Scientist: How does a nanobody hold a patch that mixes exposed aromatic rings and prolines with acidic side chains? The rings favor cover from water, while the acids need water or polar partners. That is the problem at this site on a META domain-containing protein from Aliiroseovarius sp.

The target sequence is: MKYSNNIVAVFFLPLALAACTPDESLTAFVPPGSTWTLIEMNGEPVRFDTTLTFPEPGRIEGQAVCNRYSAAQTAPYPWFDAEDFVATKMACDGLADEQAYFDTLASIAFSEVSGPSLALSGESGEELIFALQ

The starting nanobody is: QVKLEESGGGLVQAGGSLRLSCAASGRSISGYPFGWFRQTPGKERELVAAITGGLGVAHYADSVKGRFTISRDNAKSTVYLQMNSLKPEDTAVYYCAAYDKSTPDLYWGPGTQVTVSS

Predicted complex (target, then binder):
């Protein structure tokens, strides 16, 4: 039987009823534990170090120029909607580049994973291109 | 609540074409992202194509790039999937989905069968 009763048994464990939805967020579509390095922002190669990671379903995290950051990202793939941003509060050279990254990330609506490349795009031409580390 | 209904599925020979329609009722689709997904027995539902709600930027699964085209007509509250150069591996139930960011929820249609014979 292609739709096994084993799935029914797991589903009927009552503790999992609210948590049994499959992860459809971007996290499910990247290699587990992967780190992605920003290489282009809004059509320009970046000169600063910034990463994006997917530590669990519905969350993104990373190291930006000055600060570590995290956000909720519960939109199903290929849609993308970063919300509830939290970042540490360090100042350093390049804080303006960090703010530009955060502003761009907040405008993203769509994601595309293609092998070692991850593209995030907004509707107004915002774009972040990441390469798999 | 938005209600979605797919149509245009059927049996087609390999190399042929079909156009699927997803009619939305209950509210305007302007500003809402849409997608086409497909499922074969024993497999998980997979993305085929998606389109943004504002400017209509399209995204495609690698397996269909160059063969399928997603489009929308907001005036008719309808989203389309033009499927060309069909292959037997495209045989599946095709589902339309709308993403409502404000809830957030996916709304699904009941699906339409596409069968590609060799």

Colleague: The structures and binding effects here are all computed, with none measured. Numbering runs sequentially along each chain, without an antibody scheme. Initially, the binder's P33, F37, Y99 and L106 gather around target W79, and its CDR2 loop meets target F110 and E123. Binder K65 and K101 form salt bridges with target E112 and D81, respectively. Each variant is built on the best design so far and compared with it, and edits carry forward only when predicted binding improves.

Scientist: What happens with G54D in CDR2 and K101F in CDR3?

Colleague: Predicted binding is much weaker, and the variant has no reliable pose. G54 had a backbone hydrogen bond to target E123, where aspartate could bring charge repulsion. Phenylalanine cannot replace K101's salt bridge to target D81. Either edit could be responsible.

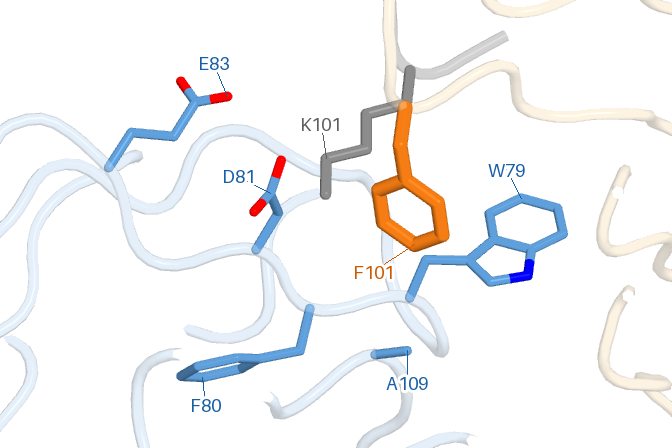
K101F is shown near target W79, D81 and E83, with the old side chain gray, the new one orange and target residues blue, as in all close-ups. These views use one predicted model apiece and draw its polar contacts as dashes; a bond that most other predictions lack is treated as absent in the text.

Scientist: How about P33N and G35F in CDR1, with A50V in CDR2?

Colleague: Computed binding drops sharply. P33 rested against target W79, G35 grazed it, and A50 lay against target P78 and F110. Added bulk might crowd this region, but without a dependable pose, the cause stays open.

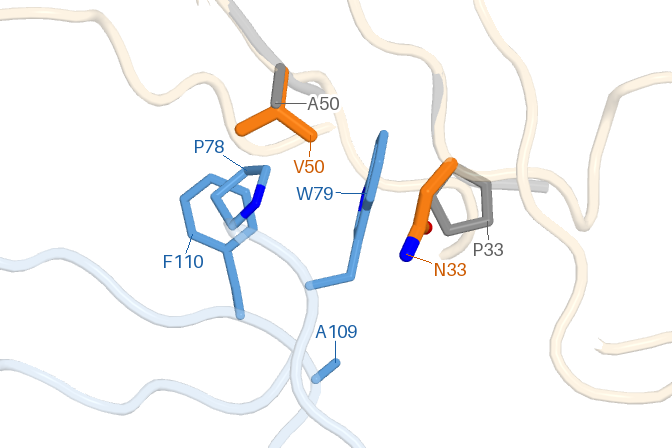
A50V and P33N are shown near target P78, W79 and F110, with the variant laid onto the earlier pose.

Scientist: And Y99F with K101N, both in CDR3?

Colleague: They are predicted to diminish binding greatly, leaving the pose uncertain. Y99 covered target A75, P76 and W79, and phenylalanine keeps its ring but lacks the hydroxyl. Asparagine removes the charge that paired with target D81, which may matter, though the edits aren't separated.

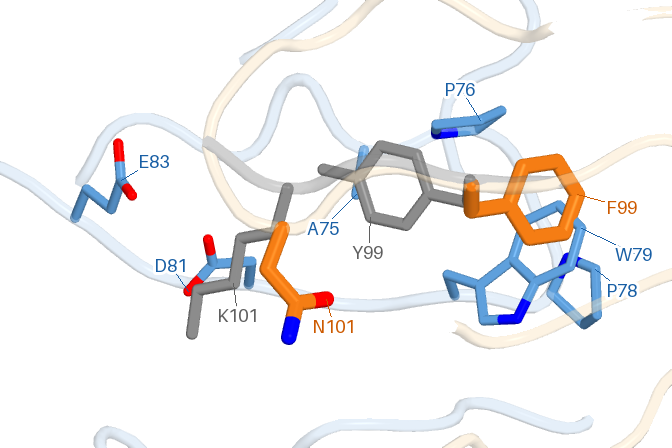
Y99F and K101N appear near target P76, W79 and D81, with the variant laid onto the earlier pose.

Scientist: What does P33Q with L55Y in CDR2 do?

Colleague: Predicted binding is weaker. Q33 still meets target W79, but Y55 loses the leucine's packing and backbone hydrogen bond with target E123. The pose shifts, and binder L106 leaves target W79. The rigid ring may fit poorly at position 55.

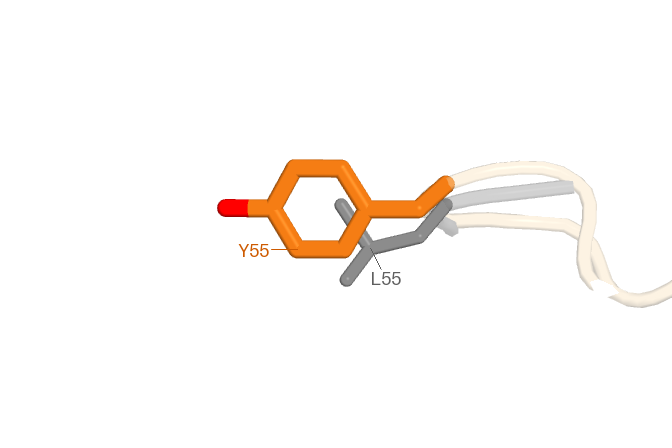
L55Y is shown with the old binder laid onto the new pose and no target residue close enough to draw.

Scientist: What about A50M and L55S?

Colleague: Computed binding goes far down, and no convincing pose emerges. Methionine may be too long for alanine's place beside target P78 and F110, while serine offers less surface than leucine to cover target E123.

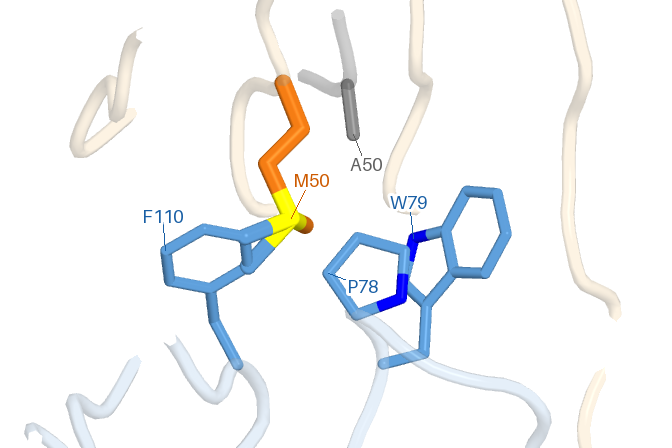
A50M is shown beside target P78, W79 and F110.

Scientist: Suppose we take F34L in CDR1 with L55K?

Colleague: Predicted binding is stronger, so both edits enter the best design so far. Position 34 only brushes target W79, before and after. K55 keeps the packing and backbone hydrogen bond with target E123 and adds a hydrogen bond to target S124, although binder L106 loses target W79. Lysine's long chain and polar tip plausibly suit this acidic loop, but F34L may contribute too.

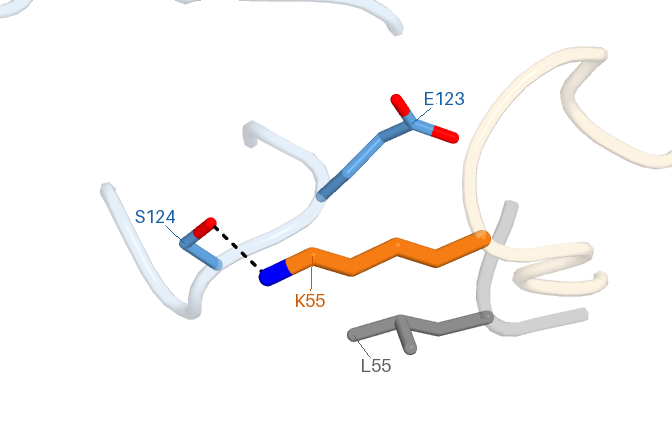
L55K is shown with target E123 and S124.

Scientist: What comes of L34K, A50K and G54H?

Colleague: Predicted binding is far weaker, with no trustworthy pose. L34 skimmed target W79, A50 sat against it in this background, and G54's backbone bonded to target E123. Lysines near the tryptophan may introduce bulk and charge that are hard to bury.

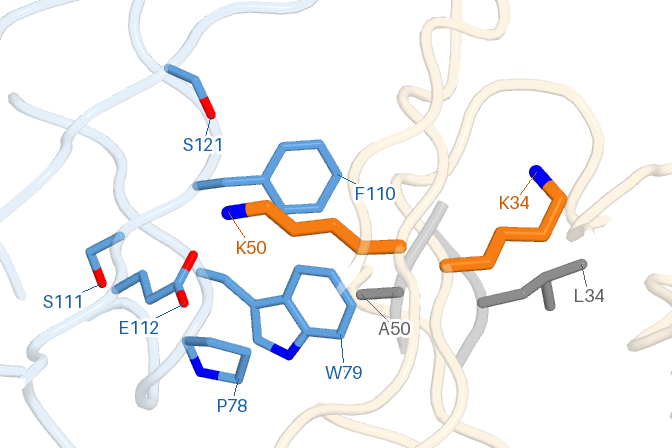
A50K and L34K are shown near target P78, W79 and F110.

Scientist: And G53V and G56F in CDR2, plus L106P in CDR3?

Colleague: The combination is predicted to diminish binding substantially. V53 grazes target E123 as glycine did, F56 loses glycine's faint contact with it, and P106 stays against target P76. These small differences don't explain the drop. Replacing glycines and adding proline might strain the loops.

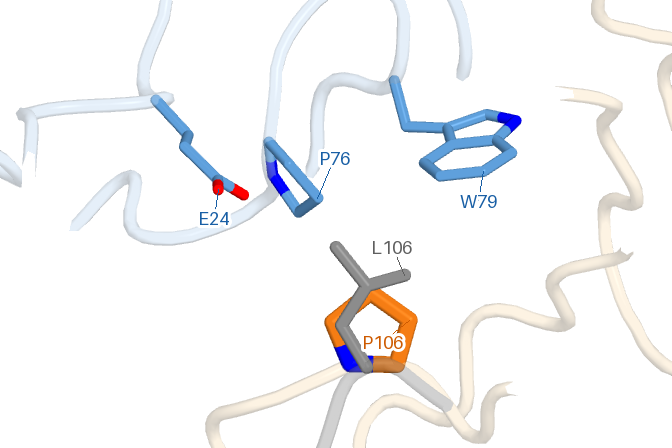
L106P is shown near target E24, P76 and W79.

Scientist: How does T52F in CDR2 fare with Y99V?

Colleague: Computed binding falls steeply, and the pose cannot be placed with confidence. T52 touched target F110 and E123 and hydrogen-bonded to the latter, which phenylalanine's side chain cannot do. Valine has less reach than tyrosine across target A75, P76 and W79.

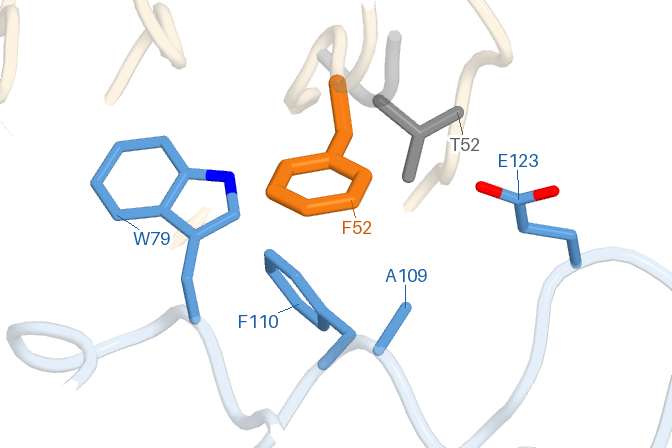
T52F is shown among target W79, A109, F110 and E123.

Scientist: What about S28D and P33N, both in CDR1?

Colleague: Computed binding goes up, and both edits are kept. Position 28 has no lasting target contact either way, N33 lies against target W79 as proline did, and binder H59 loses target E112. The contacts don't explain the gain. P33N also appeared in a variant with much weaker predicted binding, so its accompanying edits or background seem to matter.

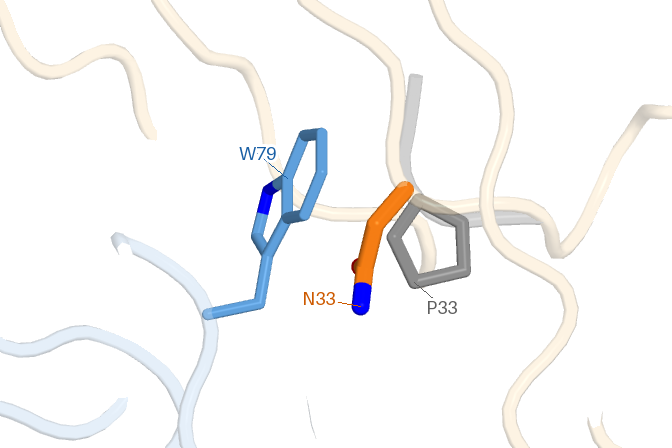
P33N is shown beside target W79.

Scientist: From there, what do N33Q and L34G do?

Colleague: Predicted binding becomes much weaker. Position 33 still contacts target W79, and position 34 still grazes it. Yet binder K55 loses its packing on target E123 and its hydrogen bonds to target E123 and S124. This suggests that edits in CDR1 can disturb how CDR2 sits.

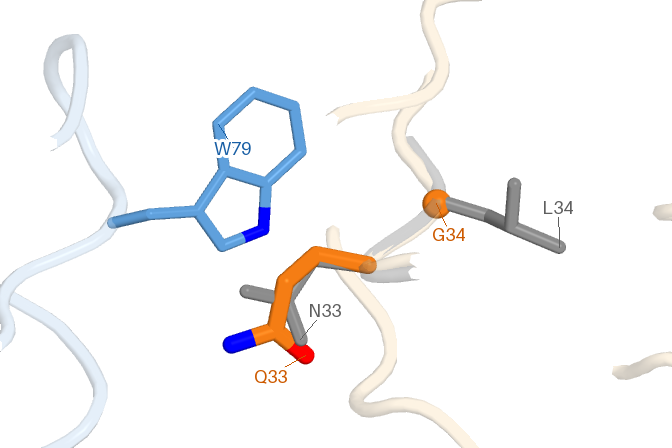
N33Q and L34G appear near target W79, with the old binder laid onto the new pose.

Scientist: And I51N, G54T and V57A, all in CDR2?

Colleague: Together they are predicted to boost binding, and they join the best design so far. Where isoleucine only brushed target W79, N51 makes a backbone hydrogen bond to it. T54 hydrogen-bonds to target E123, replacing glycine's backbone bond, and A57 retains valine's contact with that glutamate. Binder H59 regains target E112. The loop may sit more snugly, but no single edit can be credited.

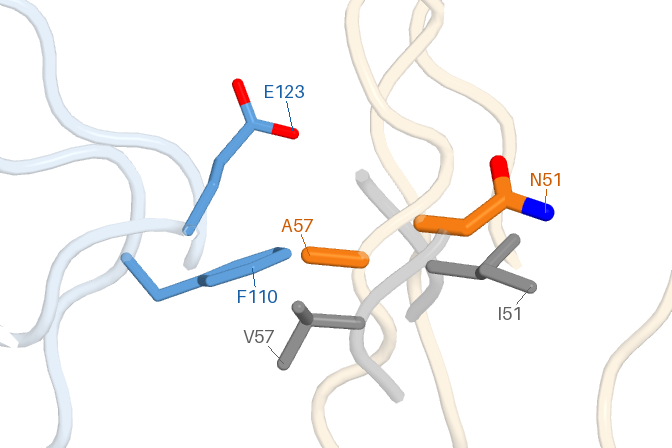
V57A and I51N are shown near target F110 and E123.

Scientist: What happens with L34F and L106Q?

Colleague: Computed binding goes down a long way. F34 remains marginal to target W79, while Q106 keeps target P76 and adds a hydrogen bond to W79. However, binder F37 loses its packing against that tryptophan, and N51 loses its backbone bond there. The new bond apparently cannot compensate.

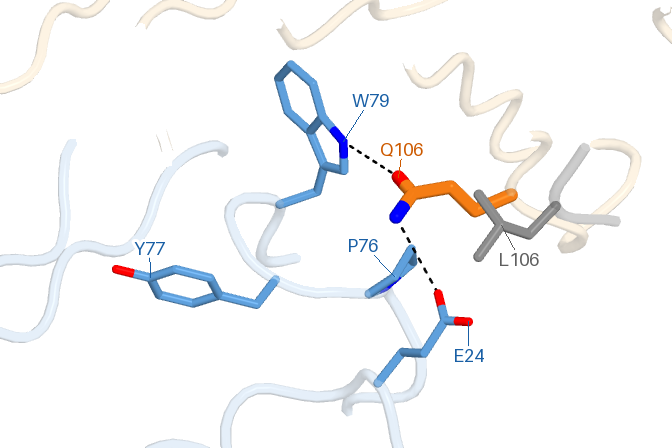
L106Q is shown near target P76, Y77 and W79.

Scientist: How about L34I with K55N?

Colleague: Predicted binding is considerably weaker. I34 skims target W79 as leucine did, but binder F37 loses contact with that ring. N55 still touches target E123, without lysine's hydrogen bonds to E123 and S124. Asparagine may be too short, though isoleucine could also play a part.

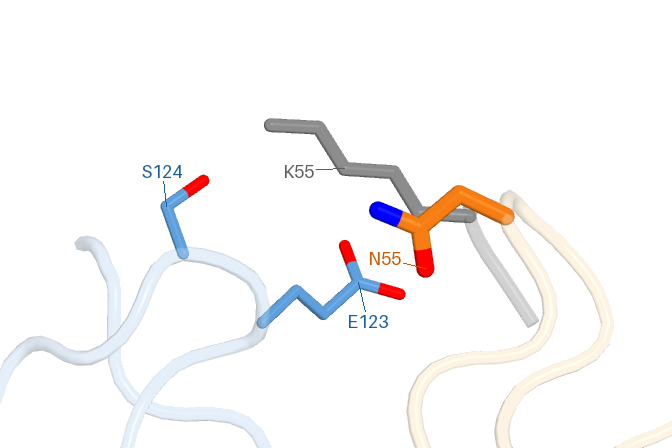
K55N is shown with target E123 and S124.

Scientist: What do T52Y, K55Y and A57K give?

Colleague: They are predicted to diminish binding markedly. Y52 extends its contacts to target A109 and G122, trading threonine's hydrogen bond for bonds to the backbone of target G122 and E123. Binder A50 also gains target F110. But Y55 has none of lysine's contacts, K57 only grazes target E123 and its neighbors, and binder T54 loses its hydrogen bond. Broader contact at one position seems to come at the expense of the rest of the loop.

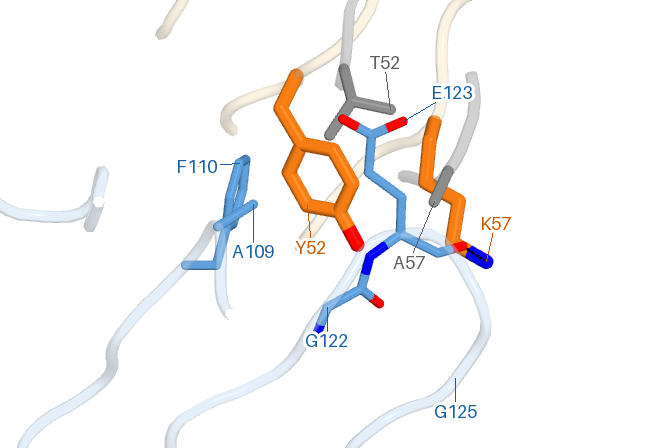
T52Y and A57K are shown near target A109, F110, G122 and E123.

Scientist: And H59M in CDR2 with Y99G?

Colleague: Computed binding goes down. M59 keeps target F110 and E112 and adds P78, which binder F37 loses. G99 gives up tyrosine's contacts with target A75, P76 and W79. Binder P104 now meets target T74 and L106 reaches target W79, perhaps partly making up for the missing ring.

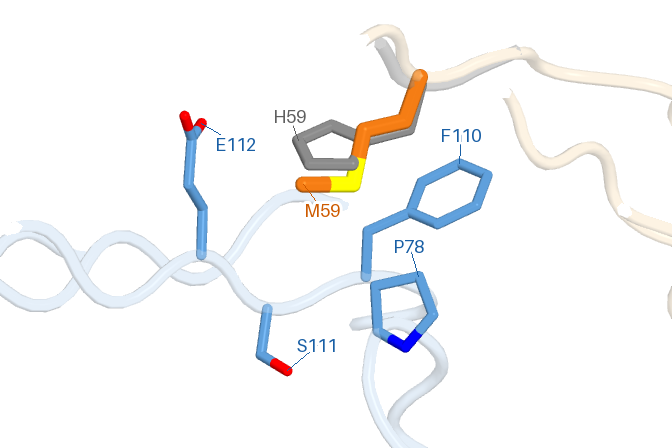
H59M is shown near target P78, F110 and E112.

Scientist: What about N51M with A57Y?

Colleague: Predicted binding is far weaker. M51 keeps the backbone hydrogen bond to target W79, and Y57 touches target E123 as alanine did. The contacts leave the loss unexplained, although both side chains are larger.

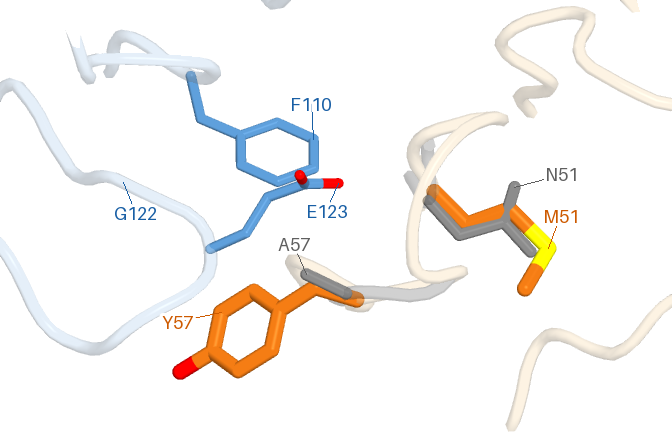
A57Y and N51M are shown near target F110, G122 and E123.

Scientist: And G35E, A50G and T54S?

Colleague: Computed binding goes sharply down, with no settled pose. G35 lay at the edge of target W79, where glutamate might bury a charge. Glycine removes A50's methyl group from that ring, and serine keeps the hydroxyl but loses the methyl of T54, which bonded to target E123. Their effects can't be separated.

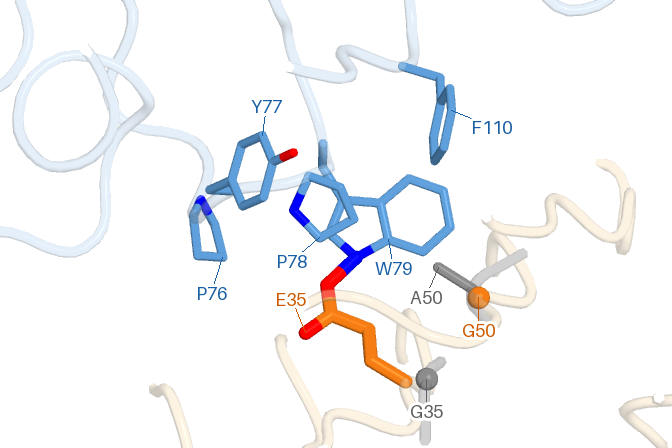
G35E and A50G are shown near target P78, W79 and F110.

Scientist: Which design comes out best overall?

Colleague: The one carrying S28D, P33N, F34L, I51N, G54T, L55K and V57A. Its predicted binding is much stronger than the starting design's, and its interface is modelled with confidence.

Its sequence is: QVKLEESGGGLVQAGGSLRLSCAASGRDISGYNLGWFRQTPGKERELVAANTGTKGAAHYADSVKGRFTISRDNAKSTVYLQMNSLKPEDTAVYYCAAYDKSTPDLYWGPGTQVTVSS

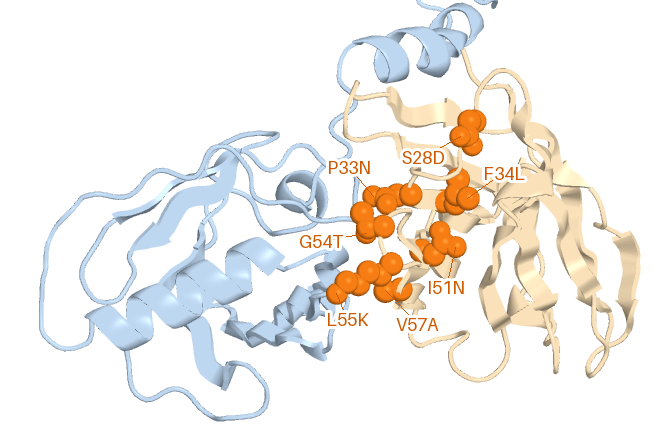
The whole final complex is shown with the target pale blue, the binder pale orange and the side chains that differ from the start as orange spheres.

Scientist: So what does this target want from a binder?

Colleague: The predictions favor close cover over target P76, P78 and W79, mostly from nonpolar surface. The binder supplies it through F37, L47, A50, Y99 and L106, helped by N33 and the backbone hydrogen bond at N51. Around target E123 and S124, they favor compact hydrogen-bonding side chains at binder positions 52 and 54, lysine at 55 and a small residue at 57. Binder H59 covers target F110 and E112, and K101 supplies a positive charge for target D81. Binder D62 sits near target E112, a possible repulsion that remains untested.

The predictions disfavor variants that put aromatic rings at binder positions 52, 55 or 57, remove the charge at 101, or replace G35, A50 or Y99. Leucine at 34 also appears worth keeping despite its faint contact. Since every variant combines edits, these preferences are inferences, and a new contact is best judged alongside what is lost elsewhere.